Target: single-stranded DNA binding protein Ssb-like OB fold domain-containing protein from Nitrososphaerota.

Target sequence (possibly one domain of the protein): MFNRIKLSEAEIPISQVQNQRNKINTRGTLKSKGEVRNVNMRAGGTIDVCDAVLSDDSGEIKLTLWGEDIAKVKEGDTIVIKNGYTNSFKGEVSLTKGKFGEMTVNP

Starting antibody Fv, with heavy (HC) and light (LC) chains each numbered sequentially: VH: EVQLQQSGPELVKPGASVKMSCKASGYLSPFSSIHWNKQSHGKSLEWIGYIFVALEKEGYNHKFKGKATLTVDKSSSTAYMDVRTLTSEDSAVYYCGRSTSEKLDYWGQGTTLTVSS VL: DVLMTQTPLSLPVSLGDQASISCRSSQTLLDSKGNTLLEWYLQKPGQSPKLLIYKASNRASGVPDRFSGSGSGTDFTLKISRVEAEDLGVYYCFQILKRPGTFGGGTKLEIK

All structures and binding effects are computed predictions that await experimental confirmation.

## Variant 1

HC p.Pro30Val + HC p.Tyr50Asp + HC p.Ser99Asn + LC p.Phe94Thr gives weaker predicted binding than the parent, here the starting design. HC Val30 keeps target Asn87 but loses Phe89, and HC Asp50 only grazes target Ala43 and Gly44, where tyrosine rested. LC Thr94 loses a marginal contact with target Arg42, and the HC Glu56 backbone no longer hydrogen-bonds to target Lys99. These losses may outweigh the extra packing of HC Asn99 against target Arg42.

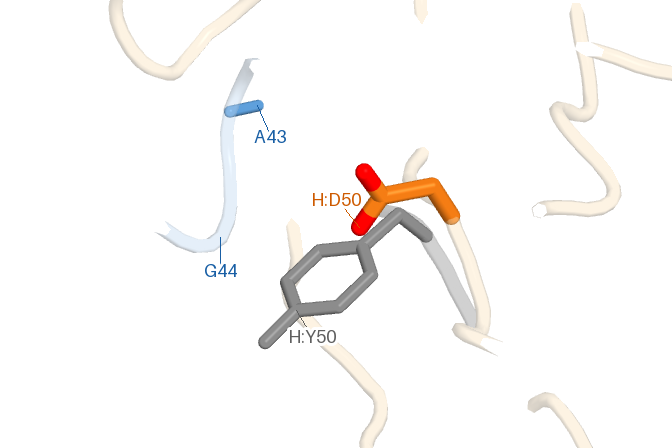
HC p.Tyr50Asp beside target Ala43 and Gly44, with the old side chain gray, the new one orange and target residues blue. Here and below, any dashes link polar atoms that lie close in one sampled model; a bond that most other predictions lack is treated as absent in the text.

## Variant 2

For binding to the target, HC p.Ser29Met + HC p.Phe52Val + HC p.Leu55Asn + HC p.Ser99Trp is predicted to be very harmful. No reliable bound structure emerges. In the parent, HC Phe52 and Leu55 together cover target Met41, Ile47 and Trp66, a hydrophobic patch that smaller or polar replacements probably cover poorly.

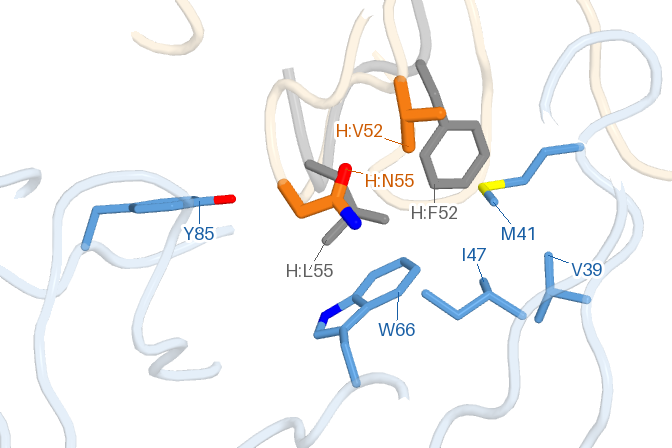
HC p.Leu55Asn + HC p.Phe52Val near target Met41, Ile47 and Trp66.

## Variant 3

Scoring HC p.Tyr27Phe + HC p.Phe31Leu + HC p.Tyr50Arg + HC p.Ser99Arg suggests much poorer binding. The new contacts are uncertain. HC Ser99 hydrogen-bonds to target Arg42 in the parent, so arginine here could bring both crowding and charge repulsion.

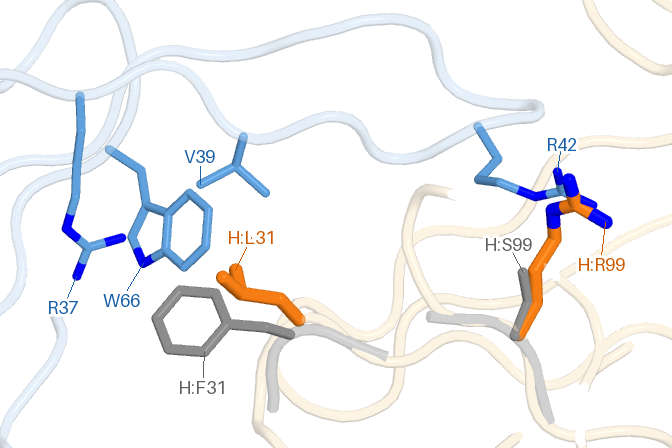
HC p.Phe31Leu + HC p.Ser99Arg overlaid on the parent's pose, with target Val39, Arg42 and Trp66.

## Variant 4

The HC p.Ser29Ala + HC p.Phe52Ile + LC p.Lys33Leu + LC p.Glu39Gly variant is predicted to bind far less tightly than the parent. It cannot be placed reliably on the target. Likely costs are the loss of the LC Glu39 salt bridge to target Arg42 and of the HC Phe52 ring against target Met41 and Trp66.

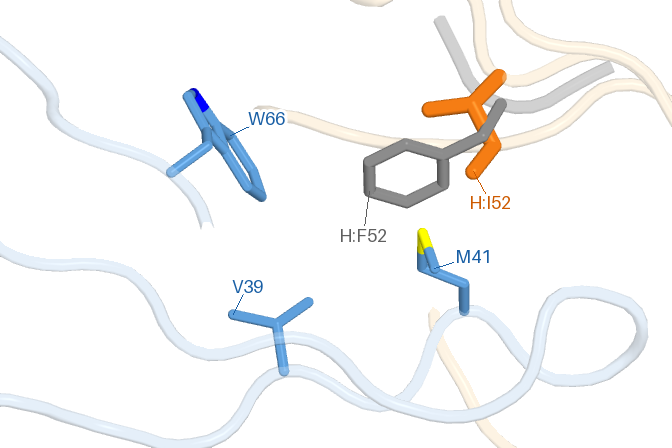
HC p.Phe52Ile overlaid on the parent's pose, with target Val39, Met41 and Trp66.

## Variant 5

HC p.Tyr27Ile + HC p.Pro30Trp + HC p.Glu56Trp + LC p.Lys33Phe is weaker than the parent in computed binding. HC Trp30 reaches a broader surface, including target Trp66 and Tyr85, and HC Trp56 adds target Phe100. However, HC positions 27 and 30 both stop packing against target Phe89, and LC Phe33 remains peripheral. The added aromatic contact apparently fails to compensate.

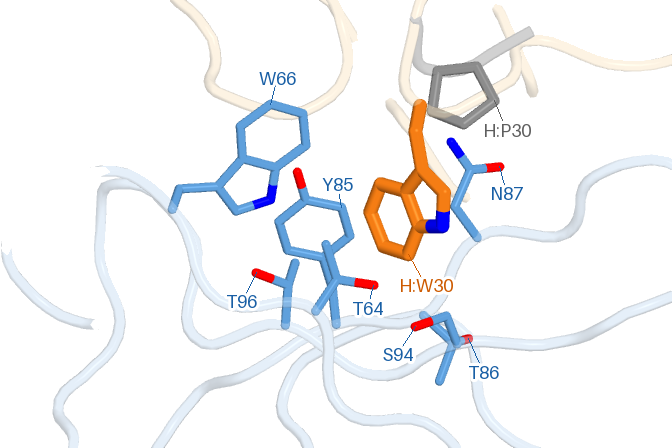
HC p.Pro30Trp near target Trp66, Tyr85, Asn87, Ser94 and Thr96.

## Variant 6

For predicted binding, HC p.Tyr27His + HC p.Phe31Leu + HC p.Glu58Tyr + LC p.Ile96Gln is harmful. HC Leu31 still meets target Val39 and Trp66, and LC Gln96 gains hydrogen bonds to the target Ala43 backbone. The cost may lie elsewhere: HC His27 only brushes target Phe89, neutral HC Tyr58 forfeits the salt bridge to target Lys99, and HC Glu56 and Ser99 lose their hydrogen bonds to the target.

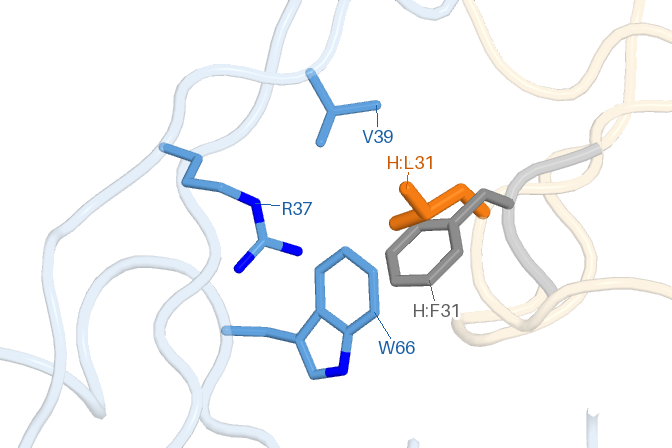
HC p.Phe31Leu near target Arg37, Val39 and Trp66.

## Variant 7

Modelling HC p.Ser29Asn + HC p.Phe52Val + HC p.Glu56Lys + HC p.Ser99Asn suggests much poorer binding. Without a dependable structure, the explanation is tentative. Valine lacks the ring that HC Phe52 lays against target Met41 and Trp66, and HC Lys56 puts a positive charge where glutamate adjoined target Lys99.

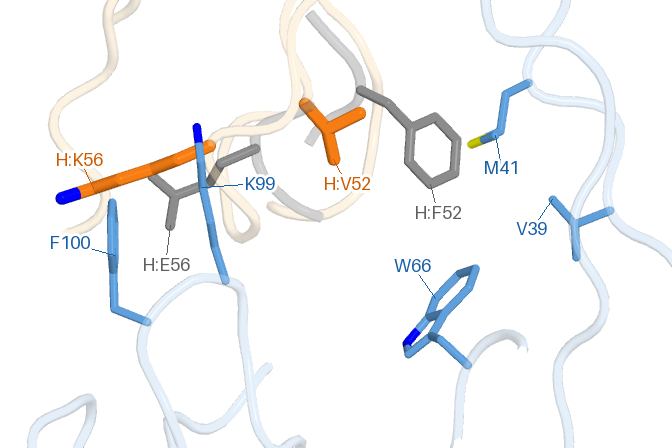
HC p.Phe52Val + HC p.Glu56Lys overlaid on the parent's pose, with target Met41, Trp66 and Lys99.

## Variant 8

The complex with the HC p.Tyr27Arg + HC p.Tyr50Glu + HC p.Ala54Leu + HC p.Leu55Pro variant is expected to be far less tight than the parent's. Its geometry is unresolved. HC Ala54 and Leu55 both lie against target Trp66 in the parent, so extra bulk and a backbone-restricting proline could distort this loop. Charged residues also replace the rings contacting target Phe89, Ala43 and Gly44.

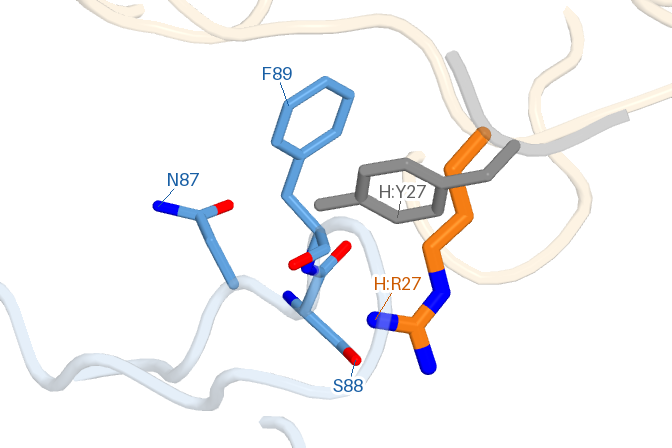
HC p.Tyr27Arg overlaid on the parent's pose, with target Asn87, Ser88 and Phe89.

## Variant 9

HC p.Ser29Phe + HC p.Phe31Tyr + HC p.Lys57Ile + HC p.Thr100Asn gives weaker modelled binding than the parent. HC Phe29 leaves target Phe89, which HC Leu28 now contacts. HC Tyr31 trades packing against target Val39 for a hydrogen bond to Thr64, HC Ile57 gains target Met41, and HC Asn100 stays marginal. The HC Glu56 backbone bond to target Lys99 disappears again, which may contribute.

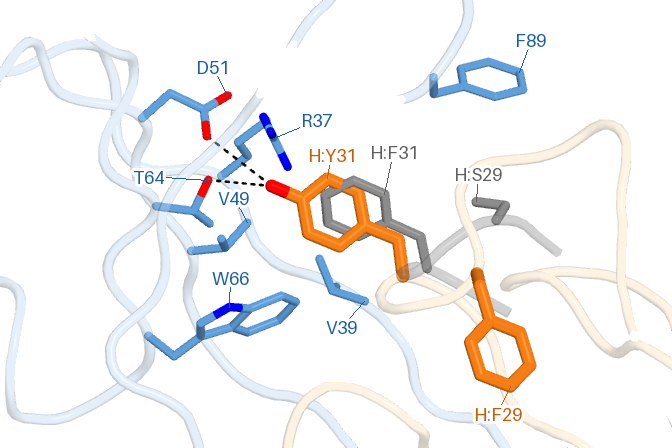
HC p.Phe31Tyr + HC p.Ser29Phe near target Val39, Thr64, Trp66 and Phe89.

## Variant 10

For predicted binding, HC p.Phe31Tyr + HC p.Thr100Asp + HC p.Glu102Asp + LC p.Ile96Thr is essentially inconsequential, and the starting design remains the parent. HC Tyr31 keeps target Trp66 and exchanges Val39 for Phe89, while neither aspartate engages target Arg42 appreciably. LC Thr96 and HC His35 gain hydrogen bonds to the target backbone. These may offset the lost HC Ser99 bond to target Arg42 and the shift of HC Tyr50 from target Ala43 and Gly44 to Met41.

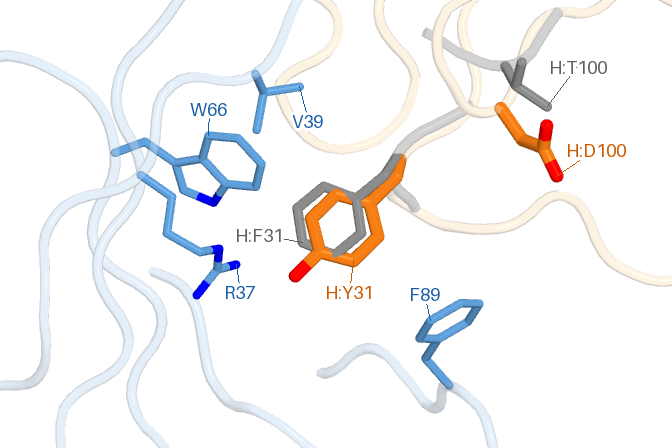
HC p.Phe31Tyr + HC p.Thr100Asp, with target Val39, Trp66 and Phe89.

## Variant 11

Scoring HC p.Tyr50Gly + HC p.Thr100Leu + HC p.Leu104His + LC p.Lys33Arg suggests better binding, and all four edits pass into the new parent. HC His104 hydrogen-bonds to target Arg42, which leucine hardly reached, and HC Lys57 now lies against target Met41. HC Gly50 gives up the tyrosine's packing, while HC Leu100 and LC Arg33 make no lasting contact. A polar partner for the target arginine is a plausible benefit, although no edit is isolated.

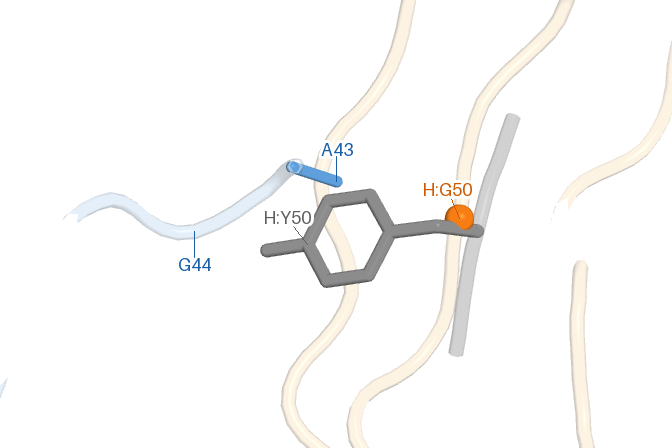
HC p.Tyr50Gly beside target Ala43 and Gly44.

## Variant 12

The HC p.Ser29Val + HC p.Gly50Ile + HC p.Phe52Asp + LC p.Glu39Asp variant is computed to bind far less tightly than the new parent. No trustworthy binding mode is found. HC Asp52 would put a charge against hydrophobic target Val39, Met41 and Trp66, and the shorter LC Asp39 may struggle to reach target Arg42.

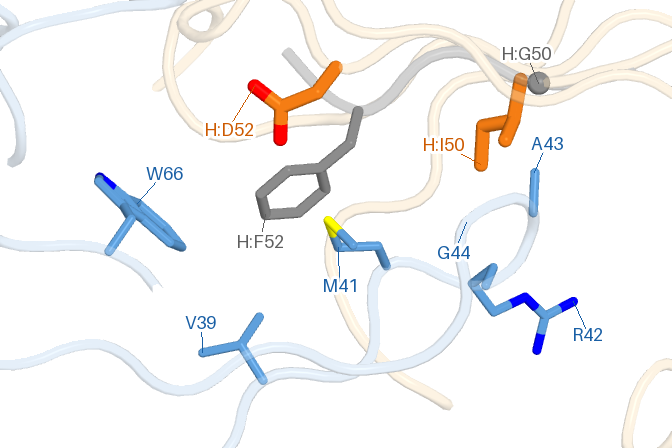
HC p.Phe52Asp + HC p.Gly50Ile overlaid on the parent's pose, with target Val39, Met41, Ala43 and Trp66.

## Variant 13

HC p.Ser33Tyr + HC p.Phe52Met + HC p.Glu102Trp + LC p.Ile96Glu gives far weaker predicted binding than the parent. Its placement is uncertain. Besides the loss of the HC Phe52 ring, large aromatics may crowd the target Asn40 to Arg42 stretch, which HC Ser33 skims and HC Glu102 hydrogen-bonds to in the parent.

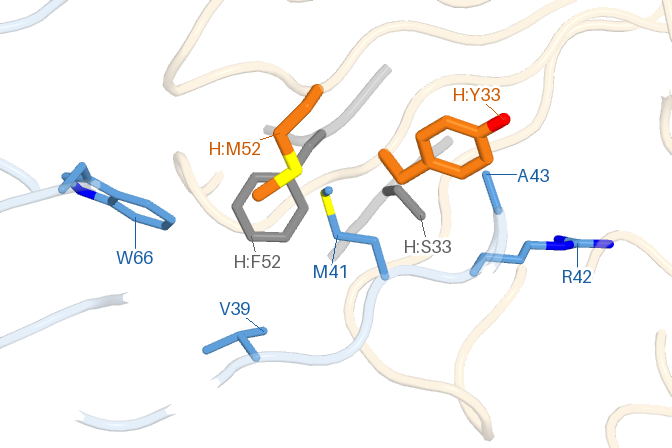
HC p.Phe52Met + HC p.Ser33Tyr near target Met41, Arg42 and Trp66.

## Variant 14

For binding to the target, HC p.Ser33Gly + HC p.Phe52Tyr + LC p.Arg33Lys + LC p.Ile96Met is predicted to be very harmful. New contacts cannot be assigned. Even one added hydroxyl at HC position 52 may suit target Val39, Met41 and Trp66 poorly. Added flexibility at HC Gly33 or altered packing of LC position 96 against target Arg42 could also be responsible.

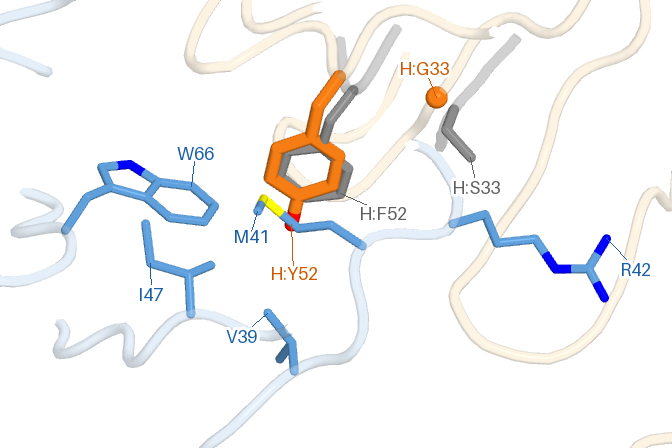
HC p.Phe52Tyr + HC p.Ser33Gly near target Val39, Met41, Arg42 and Trp66.

## Variant 15

Modelling HC p.His35Glu + HC p.Gly59Ser + HC p.Glu102Gln + HC p.His104Glu suggests better binding, and this variant becomes the parent. HC Ser59 hydrogen-bonds to the backbone of target Ala43, which glycine only grazed. HC Glu35 contacts target Arg42, whereas histidine met Ala43. HC Gln102 keeps its packing against target Asn40 but loses the hydrogen bonds, and HC Glu104 has no stable contact.

Among unedited residues, HC Asp105 gains a salt bridge to target Arg42 and HC Lys57 a bond to the target Gly44 backbone, while HC Leu55 leaves target Ile47. The benefit may therefore come from a reorganized polar network.

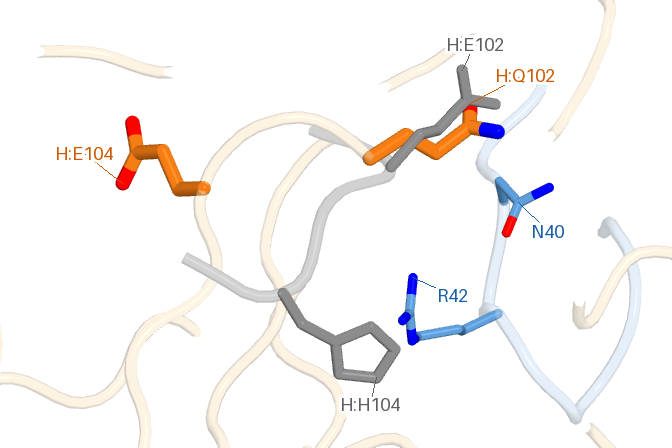
HC p.Glu102Gln + HC p.His104Glu, with target Asn40 and Arg42.

## Variant 16

The complex with the HC p.Phe31Lys + HC p.Ser33Trp + HC p.Phe52His + HC p.Leu55Glu variant is predicted to be far less tight than the parent's. No credible arrangement emerges. Three hydrophobic partners of target Trp66 become polar or charged, and tryptophan replaces the small HC Ser33 that bonds to the target Met41 backbone. Both changes are probably costly.

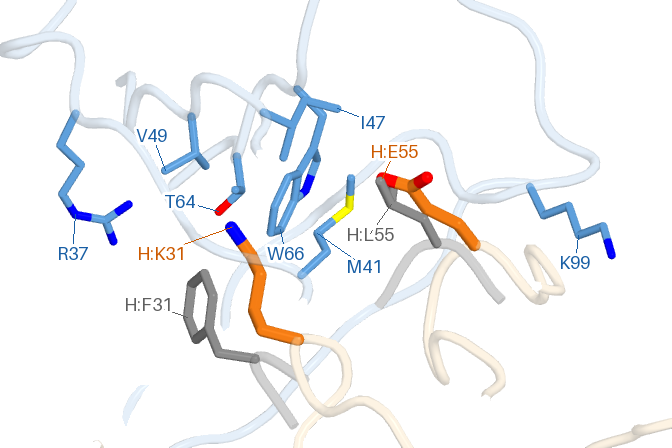
HC p.Leu55Glu + HC p.Phe31Lys overlaid on the parent's pose, with target Arg37, Ile47, Trp66 and Lys99.

## Final design and target preferences

The best design is variant 15, which also inherits edits from variant 11. Relative to the start, it carries HC p.His35Glu + HC p.Tyr50Gly + HC p.Gly59Ser + HC p.Thr100Leu + HC p.Glu102Gln + HC p.Leu104Glu + LC p.Lys33Arg. It is predicted to bind better than the start, with moderate confidence in the interface.

Final sequence: VH: EVQLQQSGPELVKPGASVKMSCKASGYLSPFSSIEWNKQSHGKSLEWIGGIFVALEKESYNHKFKGKATLTVDKSSSTAYMDVRTLTSEDSAVYYCGRSLSQKEDYWGQGTTLTVSS VL: DVLMTQTPLSLPVSLGDQASISCRSSQTLLDSRGNTLLEWYLQKPGQSPKLLIYKASNRASGVPDRFSGSGSGTDFTLKISRVEAEDLGVYYCFQILKRPGTFGGGTKLEIK

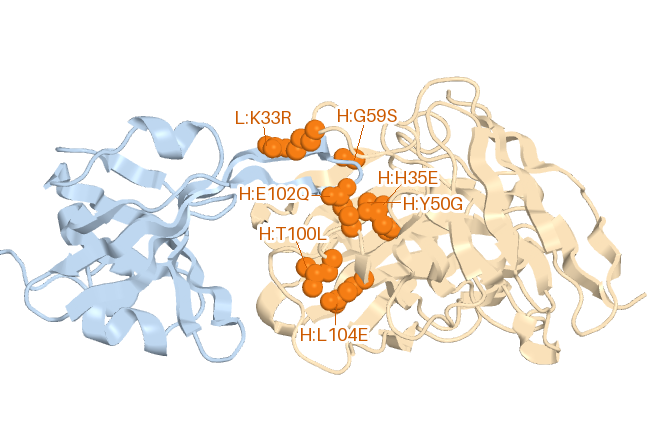
The final complex, with the target pale blue, the binder pale orange and side chains differing from the start as orange spheres.

The predictions favor hydrophobic cover for target Val39, Met41 and Trp66, supplied by HC Phe31, Phe52, Ala54 and Leu55. Every variant replacing HC Phe52 fares far worse, although each carries other edits too. HC Tyr27 and Ser29 appear worth keeping against target Phe89, as do the HC Glu58 salt bridge and HC Glu56 backbone bond to target Lys99.

Around target Arg42, the predictions favor acidic and polar partners: LC Glu39 and HC Asp105 for salt bridges, LC Tyr41 for a hydrogen bond, and HC Glu35 with small HC Ser33 and Ser99 alongside. The adjoining target Ala43 and Gly44 backbone suits hydrogen-bonding side chains such as HC Ser59 and Lys57, and HC position 50 needs no ring. The predictions argue against charge on the hydrophobic patch, bulk at HC positions 33 and 99, and removal of the acids paired with target Arg42 and Lys99.